A phenylalanine on the first helix of the target, an AlpA family phage regulatory protein, marked the site studied here. Around it lay a strand surface of tyrosine, leucine and isoleucine, bordered by charged residues. The binder was a 74-residue minibinder with an acidic N-terminal loop followed by two helices. All structures and effects below came from computation, and none was measured in an experiment.

Target sequence: MTNEDVFRTRYVTAGEVQKRVRVSRAAISNAVKLGKFPKPLDLDEVISIWNREDVEQAIRDWAKAVETRRK

Starting design: SDDDDDDDVVGGKGGAEEFLRNLEIDEEYAGVLAEAFVEAIKIAKKKGEDSDEAITKTFVKIAKKAIREKRKQQ

Modelled complex:
């Protein structure tokens, strides 16, 4: 069990969001600005992380919407 | 339009490369963020304040400093 493994049980990175939803980093940033996706922790303008419990459902919902639009 | 949102295609040219580059950035900082989290837990234990809110506030403070320092080396 690494420190990184422990960290990832509680937090979600922008890379994880991109992988699961399959959208650009710019799309994530825009969604946050529009209030369509939860705000990340106030860490940095480039590095974004979220509390996993706050974002997990939003990721699942968005991934489903993206998959539907891609038909 | 909104065509810059169609990067769910793994085979897309610029989209796949940007996606992999963004994953590399996440992995580059993962160690720093993990260390900041562990340090926040240590501080919380010393203070007797181990609520999620207290740990998160401490984590954010440490992580912001660590990210700035790492970026200055680049």
């Amino acid at each position: 069990m690494t420190n990184e493994d422990v960290f990832r049980t509680r937090y979600v990175t922008a890379g994880e969001v991109q992988k699961r939803v399959r959208v650009s980093r710019a799309a994530i940033s825009n969604a946050v600005k529009l209030g369509k996706f939860p705000k990340p922790l106030d860490l940095d303008e480039v590095i974004s992380i979220w509390n996993r419990e706050d974002v997990e459902q939003a990721i699942r919902d968005w991934a489903k919407a993206v998959e539907t639009r891609r038909k | 339009s909104d065509d810059d949102d169609d990067d769910d295609v793994v085979g897309g040219k610029g989209g796949a490369e940007e996606f992999l580059r963004n994953l590399e950035i996440d992995e580059e900082y993962a160690g720093v963020l993990a260390e900041a989290f562990v340090e926040a837990i240590k501080i919380a234990k010393k203070k007797g304040e181990d609520s999620d809110e207290a740990i998160t506030k401490t984590f954010v403070k440490i992580a912001k400093k660590a990210i700035r320092e790492k970026r200055k080396q680049q």

## Trial 1: binder positions 5, 19 and 63

Basically, D5->I + F19->E + A63->W pushed predicted binding far below that of the starting design, the current lead. The variant could not be placed reliably on the target. Beforehand, loop residue D5 had no lasting contact, F19 in helix 1 lay against target Q18 and K19, and A63 in helix 2 grazed target L43. Losing the ring or crowding L43 could have been responsible, but neither mutation was tested alone.

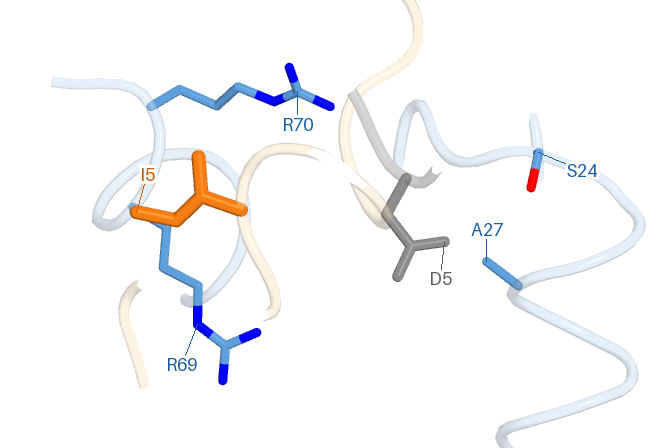
D5->I near target S24, A27, R69 and R70, with the variant laid onto the earlier pose (old side chain gray, new one orange, target residues blue). Each close-up shows one of several predicted models, with close polar atoms joined by dashes; a bond that most other predictions lack is treated as absent in the text.

## Trial 2: binder position 4

Under D4->T, predicted affinity for the target held steady. Neither side chain kept a contact from this loop position, so the charge appeared dispensable. Elsewhere, binder T56 gained a hydrogen bond to target R10. The current lead stayed.

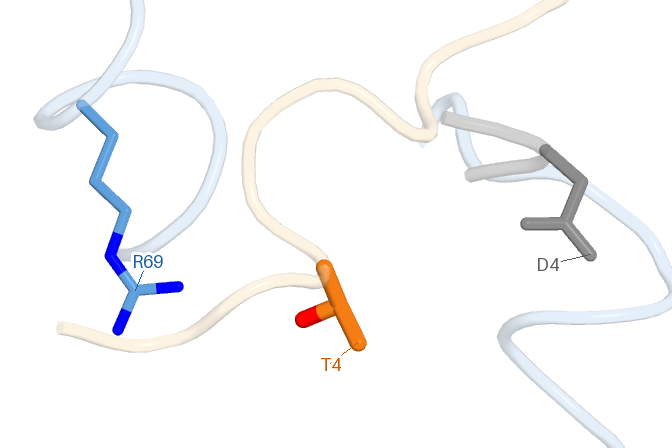
D4->T near target R69, with the old binder laid onto the new pose.

## Trial 3: binder positions 8, 27 and 59

Under D8->E + E27->R + F59->Y, the modelled affinity of this binder moved sharply downward, and no dependable pose emerged. D8 had formed a salt bridge with target R70 and touched R22 and V66, while E27 had brushed target R8. F59, in helix 2, had nestled among target F7, Y11, L41 and I49. A hydroxyl may suit that greasy patch poorly, and an arginine near R8 may be repelled, but the effects could not be separated.

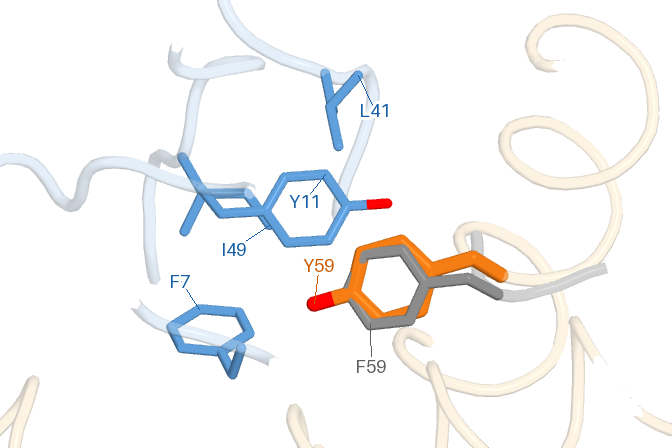
F59->Y with target F7, Y11, L41 and I49.

## Trial 4: binder positions 7, 29 and 52

D7->W + Y29->F + D52->H pushed predicted binding downward. D7 had rested on target V23 and S24, whereas the tryptophan only skimmed R22 and V23. F29 kept the tyrosine's contact with target I47. H52 still touched target R10, but a hydrogen bond replaced the salt bridge. The looser loop and the lost charge pair were both plausible causes.

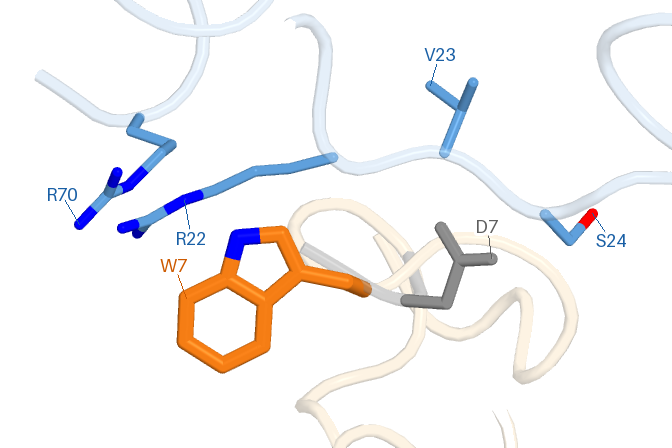
D7->W with target R22, V23, S24 and R70.

## Trial 5: binder position 52

Under D52->E, computed affinity stayed about level, and the current lead was kept. The longer acid in helix 2 gave up the salt bridge to target R10 and sat near the like charge of target E53. Binder D8 also lost its packing against target R70. These changes looked unfavorable, so the contacts did not explain the result.

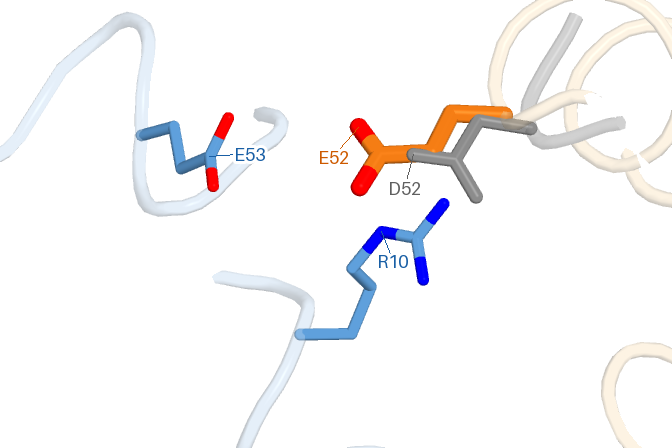
D52->E with target R10 and E53.

## Trial 6: binder positions 19, 29 and 59

Under F19->Q + Y29->I + F59->V, the predicted affinity of this binder fell steeply, leaving no trustworthy pose. The binder lost the rings that had covered target Q18 and K19, target I47, and the patch around target F7 and Y11. The smaller replacements probably buried too little surface, though no single mutation could be blamed.

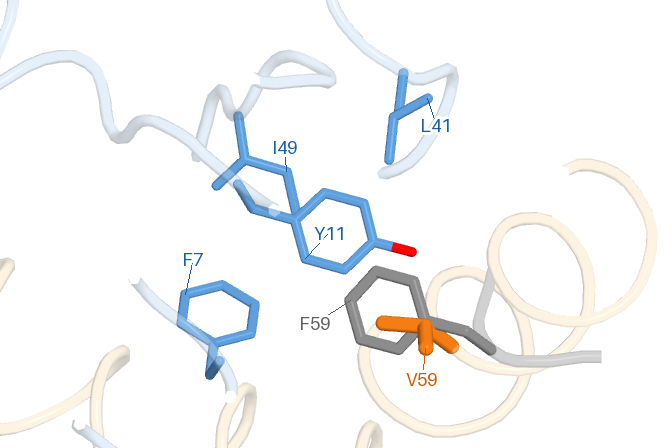
F59->V with target F7, Y11, L41 and I49, with the variant laid onto the earlier pose.

## Trial 7: binder position 71

Basically, R71->Q left predicted binding where it was. Near the end of helix 2, a salt bridge to target D44 gave way to a glancing contact with target V46. Binder D8 also lost its bridge to target R70, while binder Y29, L33 and K64 gained contacts with target V46, I47 and D42, respectively. The gains may have offset the losses, and the mutation was not kept.

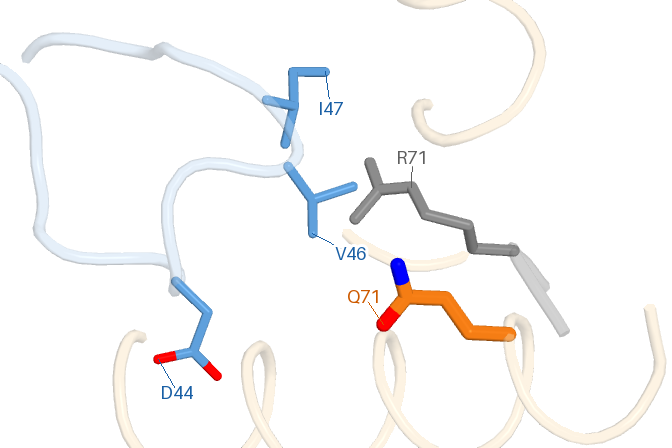
R71->Q with target D44, V46 and I47.

## Trial 8: binder position 30

Under A30->M, predicted affinity for the target went up, and the variant became the current lead. The alanine in helix 1 had hardly reached target E4 and R8, but methionine settled against E4 and the ring of F7. Its long, flexible, nonpolar side chain probably filled spare room beside that ring. Binder V10 also gained contact with target V23, while binder D8 let go of target R70 and binder A34 of target E4.

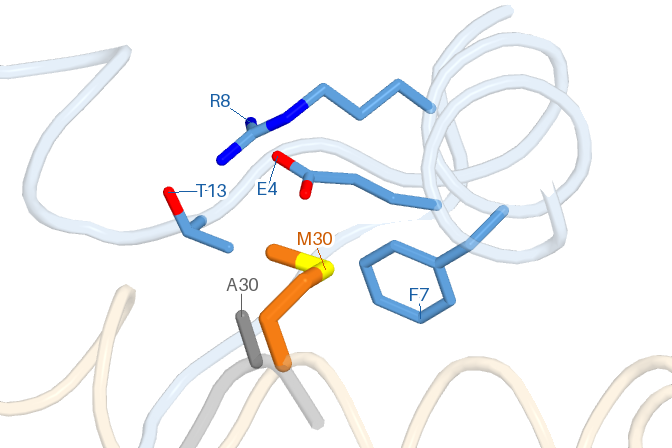
A30->M with target E4, F7, R8 and T13.

## Trial 9: binder position 29

Under Y29->K, the modelled affinity of this binder moved downward. Lysine still lay against target I47, but a thin, charged chain was probably a poorer cover for isoleucine than a broad ring. Elsewhere, binder E27 paired with target R8 while nearing the like charge of E4, and binder K64 lost a hydrogen bond to the backbone of target D42.

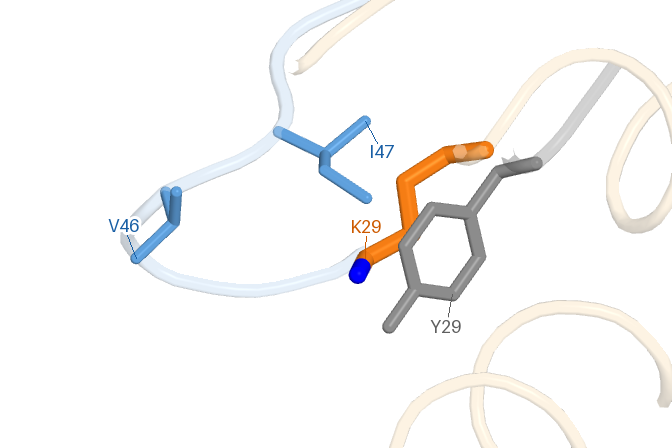
Y29->K with target V46 and I47.

## Trial 10: binder positions 7, 10 and 52

D7->E + V10->T + D52->E made little difference to predicted binding, and none was carried forward. Position 7 touched the target only faintly with either acid, and T10 had a lighter hold than V10 had on target V23 and S24. This time E52 kept the salt bridge to target R10, and both acids lay near target E53. Together with trial 5, this suggested that either acid was acceptable at 52.

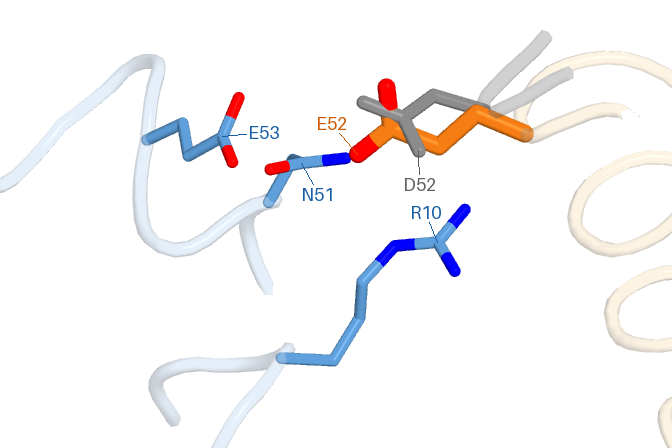
D52->E with target R10, N51 and E53.

## Trial 11: binder position 26

Under D26->N, computed affinity for the target went down. The aspartate in helix 1 had hydrogen-bonded to target T13 and the backbone of G15. Asparagine lost those bonds and merely brushed target A14, G15, Q18 and R25. The two side chains are similar in size, so charge was the likely difference: exposed backbone NH groups at the start of a helix welcome a carboxylate.

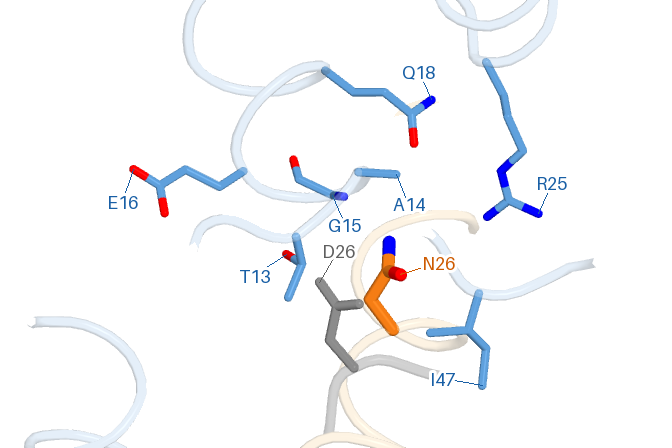
D26->N with target T13, A14, G15, E16, Q18, R25 and I47.

## Trial 12: binder positions 10, 26 and 33

Under V10->I + D26->N + L33->Y, the predicted affinity of this binder dropped a long way. I10 lost the valine's contact with target V23 and S24, and N26 again lacked the bonds to target T13 and G15. Y33 kept the leucine's contact with target F7 and added I47 and I49. D26->N had been costly alone and probably contributed, but the further loss could not be assigned to either other mutation.

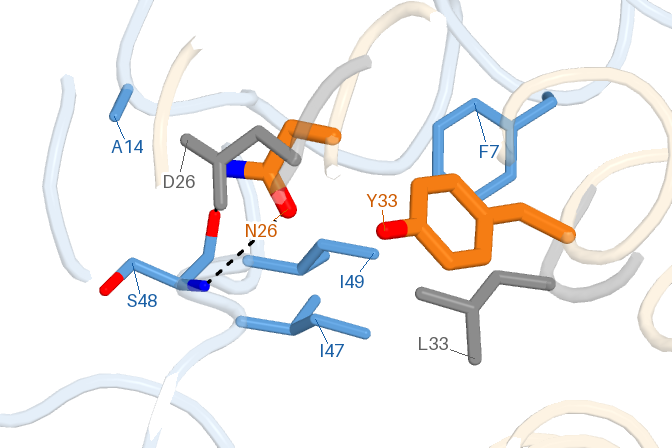
D26->N + L33->Y with target F7, A14, I47, S48 and I49, with the old binder laid onto the new pose.

## Trial 13: binder positions 5, 10 and 35

Basically, D5->Y + V10->F + E35->D pushed predicted binding upward, and all three entered the current lead. Y5 lay against target W62, where D5 had only grazed R69. F10 gave up the valine's contact with target V23 and S24. In helix 1, the shorter D35 turned a faint touch on target N3 into a hydrogen bond, and nearby binder V38 reached target V6. The ring contact or the new bond may have helped, but neither was isolated.

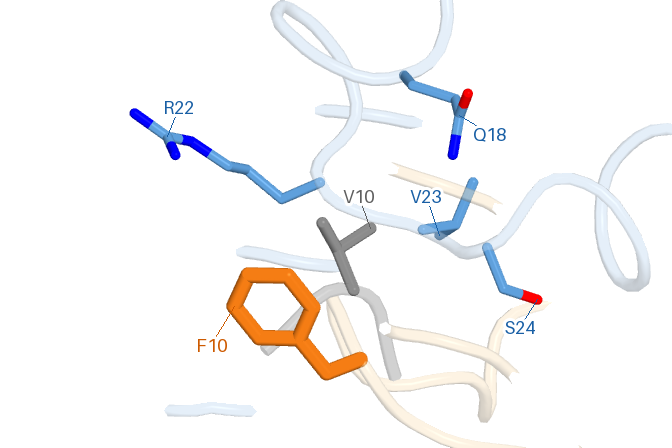
V10->F with target Q18, R22, V23 and S24.

## Trial 14: binder positions 4, 34 and 59

Under D4->N + A34->L + F59->W, modelled affinity for the target declined. N4 lost a salt bridge that D4 had made with target K36 in the current lead. L34 touched target E4 and F7 instead of N3 and F7, and W59 kept the phenylalanine's partners while adding target L43. Meanwhile, binder M30, D35 and V38 lost their links to target E4, N3 and V6, respectively. The added bulk may have nudged helix 1 out of position, though the cause remained uncertain.

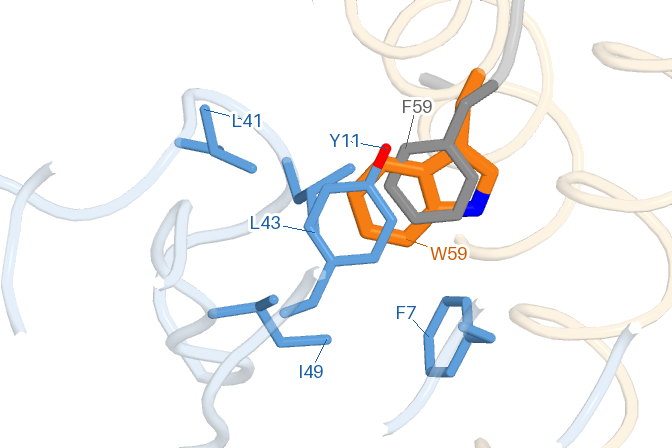
F59->W with target F7, Y11, L41, L43 and I49.

## Trial 15: binder position 26

Under D26->E, the predicted affinity of this binder moved upward, making this variant the current lead. Glutamate kept the hydrogen bonds to target T13 and the G15 backbone and added one to the A14 backbone. The extra methylene apparently seated the carboxylate better at the start of that helix, consistent with the poorer showing of neutral asparagine. Binder V9 and V60 also gained contacts with target V23 and L41, while binder A34 and I67 lost theirs with target F7 and I47.

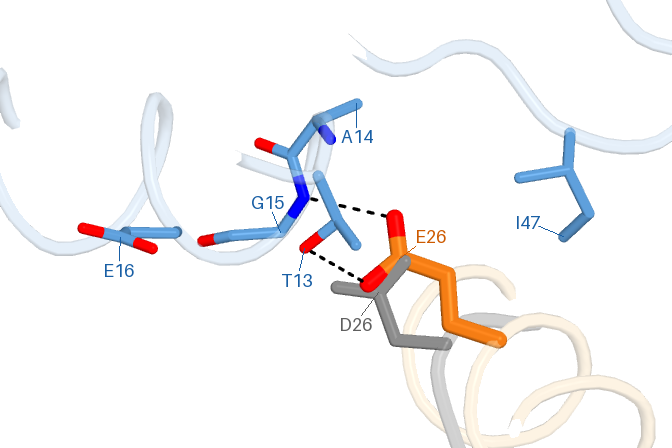
D26->E with target T13, A14, G15, E16 and I47.

## Trial 16: binder position 5

Y5->E pushed predicted binding neither up nor down, and was not kept. Neither residue held a stable contact, as Y5 no longer lay against target W62 in the current lead. The tyrosine therefore seemed unnecessary by this stage.

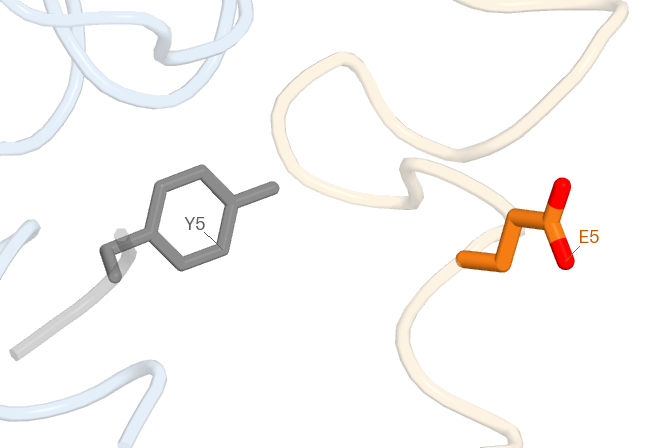
Y5->E, with the old binder laid onto the new pose and no target residue close enough to draw.

## Trial 17: binder position 8

Under D8->N, computed affinity for the target held steady, so the current lead stayed. The aspartate had salt bridges to target R22 and R70, while asparagine made no persistent contact. Charge pairs on an exposed, probably mobile loop may have been worth little, since water competes for both partners.

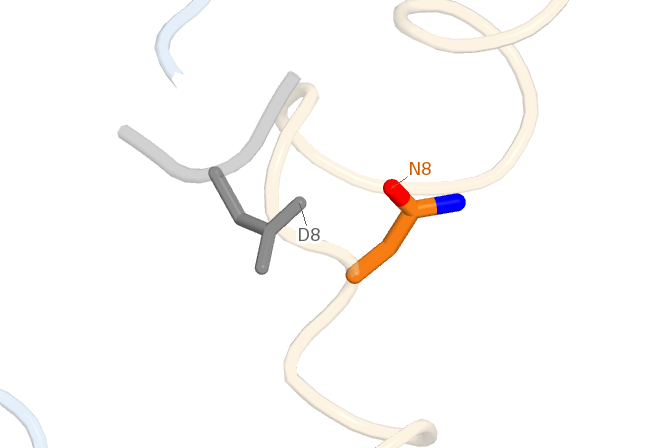
D8->N, with the old binder laid onto the new pose and no target residue close enough to draw.

## Trial 18: binder position 19

Under F19->Y, the modelled affinity of this binder hardly moved, and the mutation was dropped. Tyrosine kept the contacts with target Q18 and K19 and added G15, which binder L23 ceased to touch. This polar edge seemed to accept either ring.

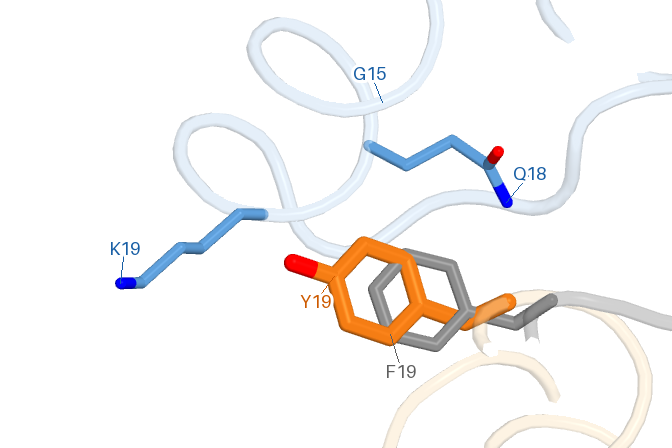
F19->Y with target G15, Q18 and K19.

## Trial 19: binder position 22

Basically, N22->H left predicted binding unchanged, and the current lead stood. The asparagine in helix 1 had only skimmed target Q18 and R25, while histidine leaned on R25 and hydrogen-bonded to it. Binder D7 and V9 lost contacts with target R70 and V23, which may have cancelled any gain.

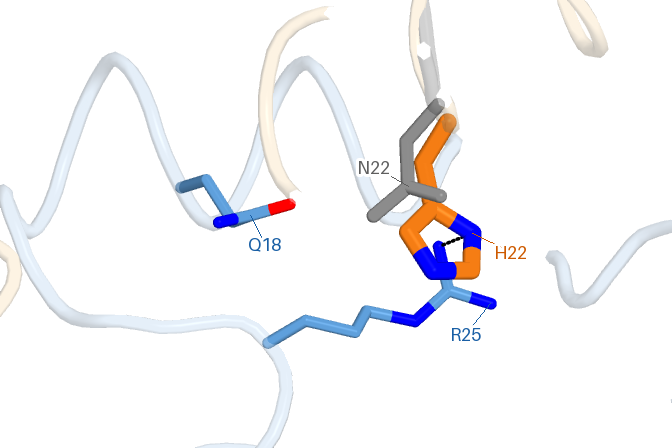
N22->H with target Q18 and R25.

## The final design and the target's preferences

The best design came from trial 15 and carried D5->Y + V10->F + D26->E + A30->M + E35->D. Its interface was modelled with confidence, and it was predicted to bind far better than the starting design.

Final design: SDDDYDDDVFGGKGGAEEFLRNLEIEEEYMGVLADAFVEAIKIAKKKGEDSDEAITKTFVKIAKKAIREKRKQQ

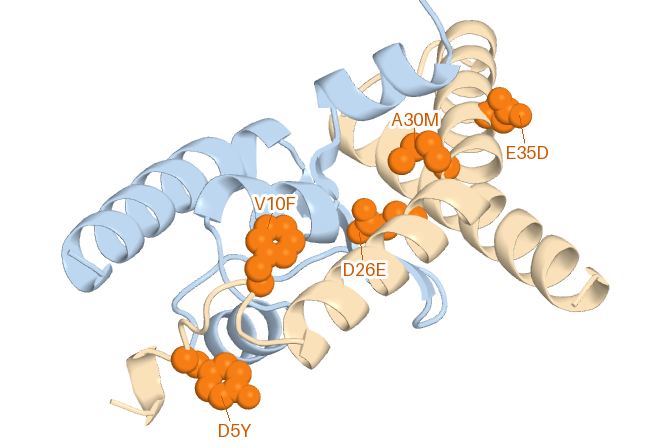
The whole final complex, with the target pale blue, the binder pale orange and the side chains that differ from the start as orange spheres.

The predictions favored a nonpolar core around target F7 and Y11, supplied by binder M30, L33, F37 and F59. Binder V60 and I67 extended it over target L41 and L43. Methionine at 30 had direct support, while L33, F37, V60 and I67 were supported mainly by their modelled contacts. Every variant that replaced F59 fared worse, though each carried other mutations.

The clearest polar preference was a carboxylate at binder 26, ideally glutamate, facing target T13 and the backbone of A14 and G15. The predictions also favored tyrosine over lysine at 29, against target I47. They accepted either phenylalanine or tyrosine at 19, against target Q18 and K19, and either acid at 52, near target R10. D35 bonded to target N3, but its individual value was unknown.

Binder positions 4, 5, 8, 22 and 71 tolerated single mutations, and the salt bridges at 8 and 71 counted for little. The changes to avoid, on these predictions, were a neutral amide at 26, lysine at 29 and removing the rings at 19, 29 and 59 together, with a more tentative warning against added bulk at 34 and 59.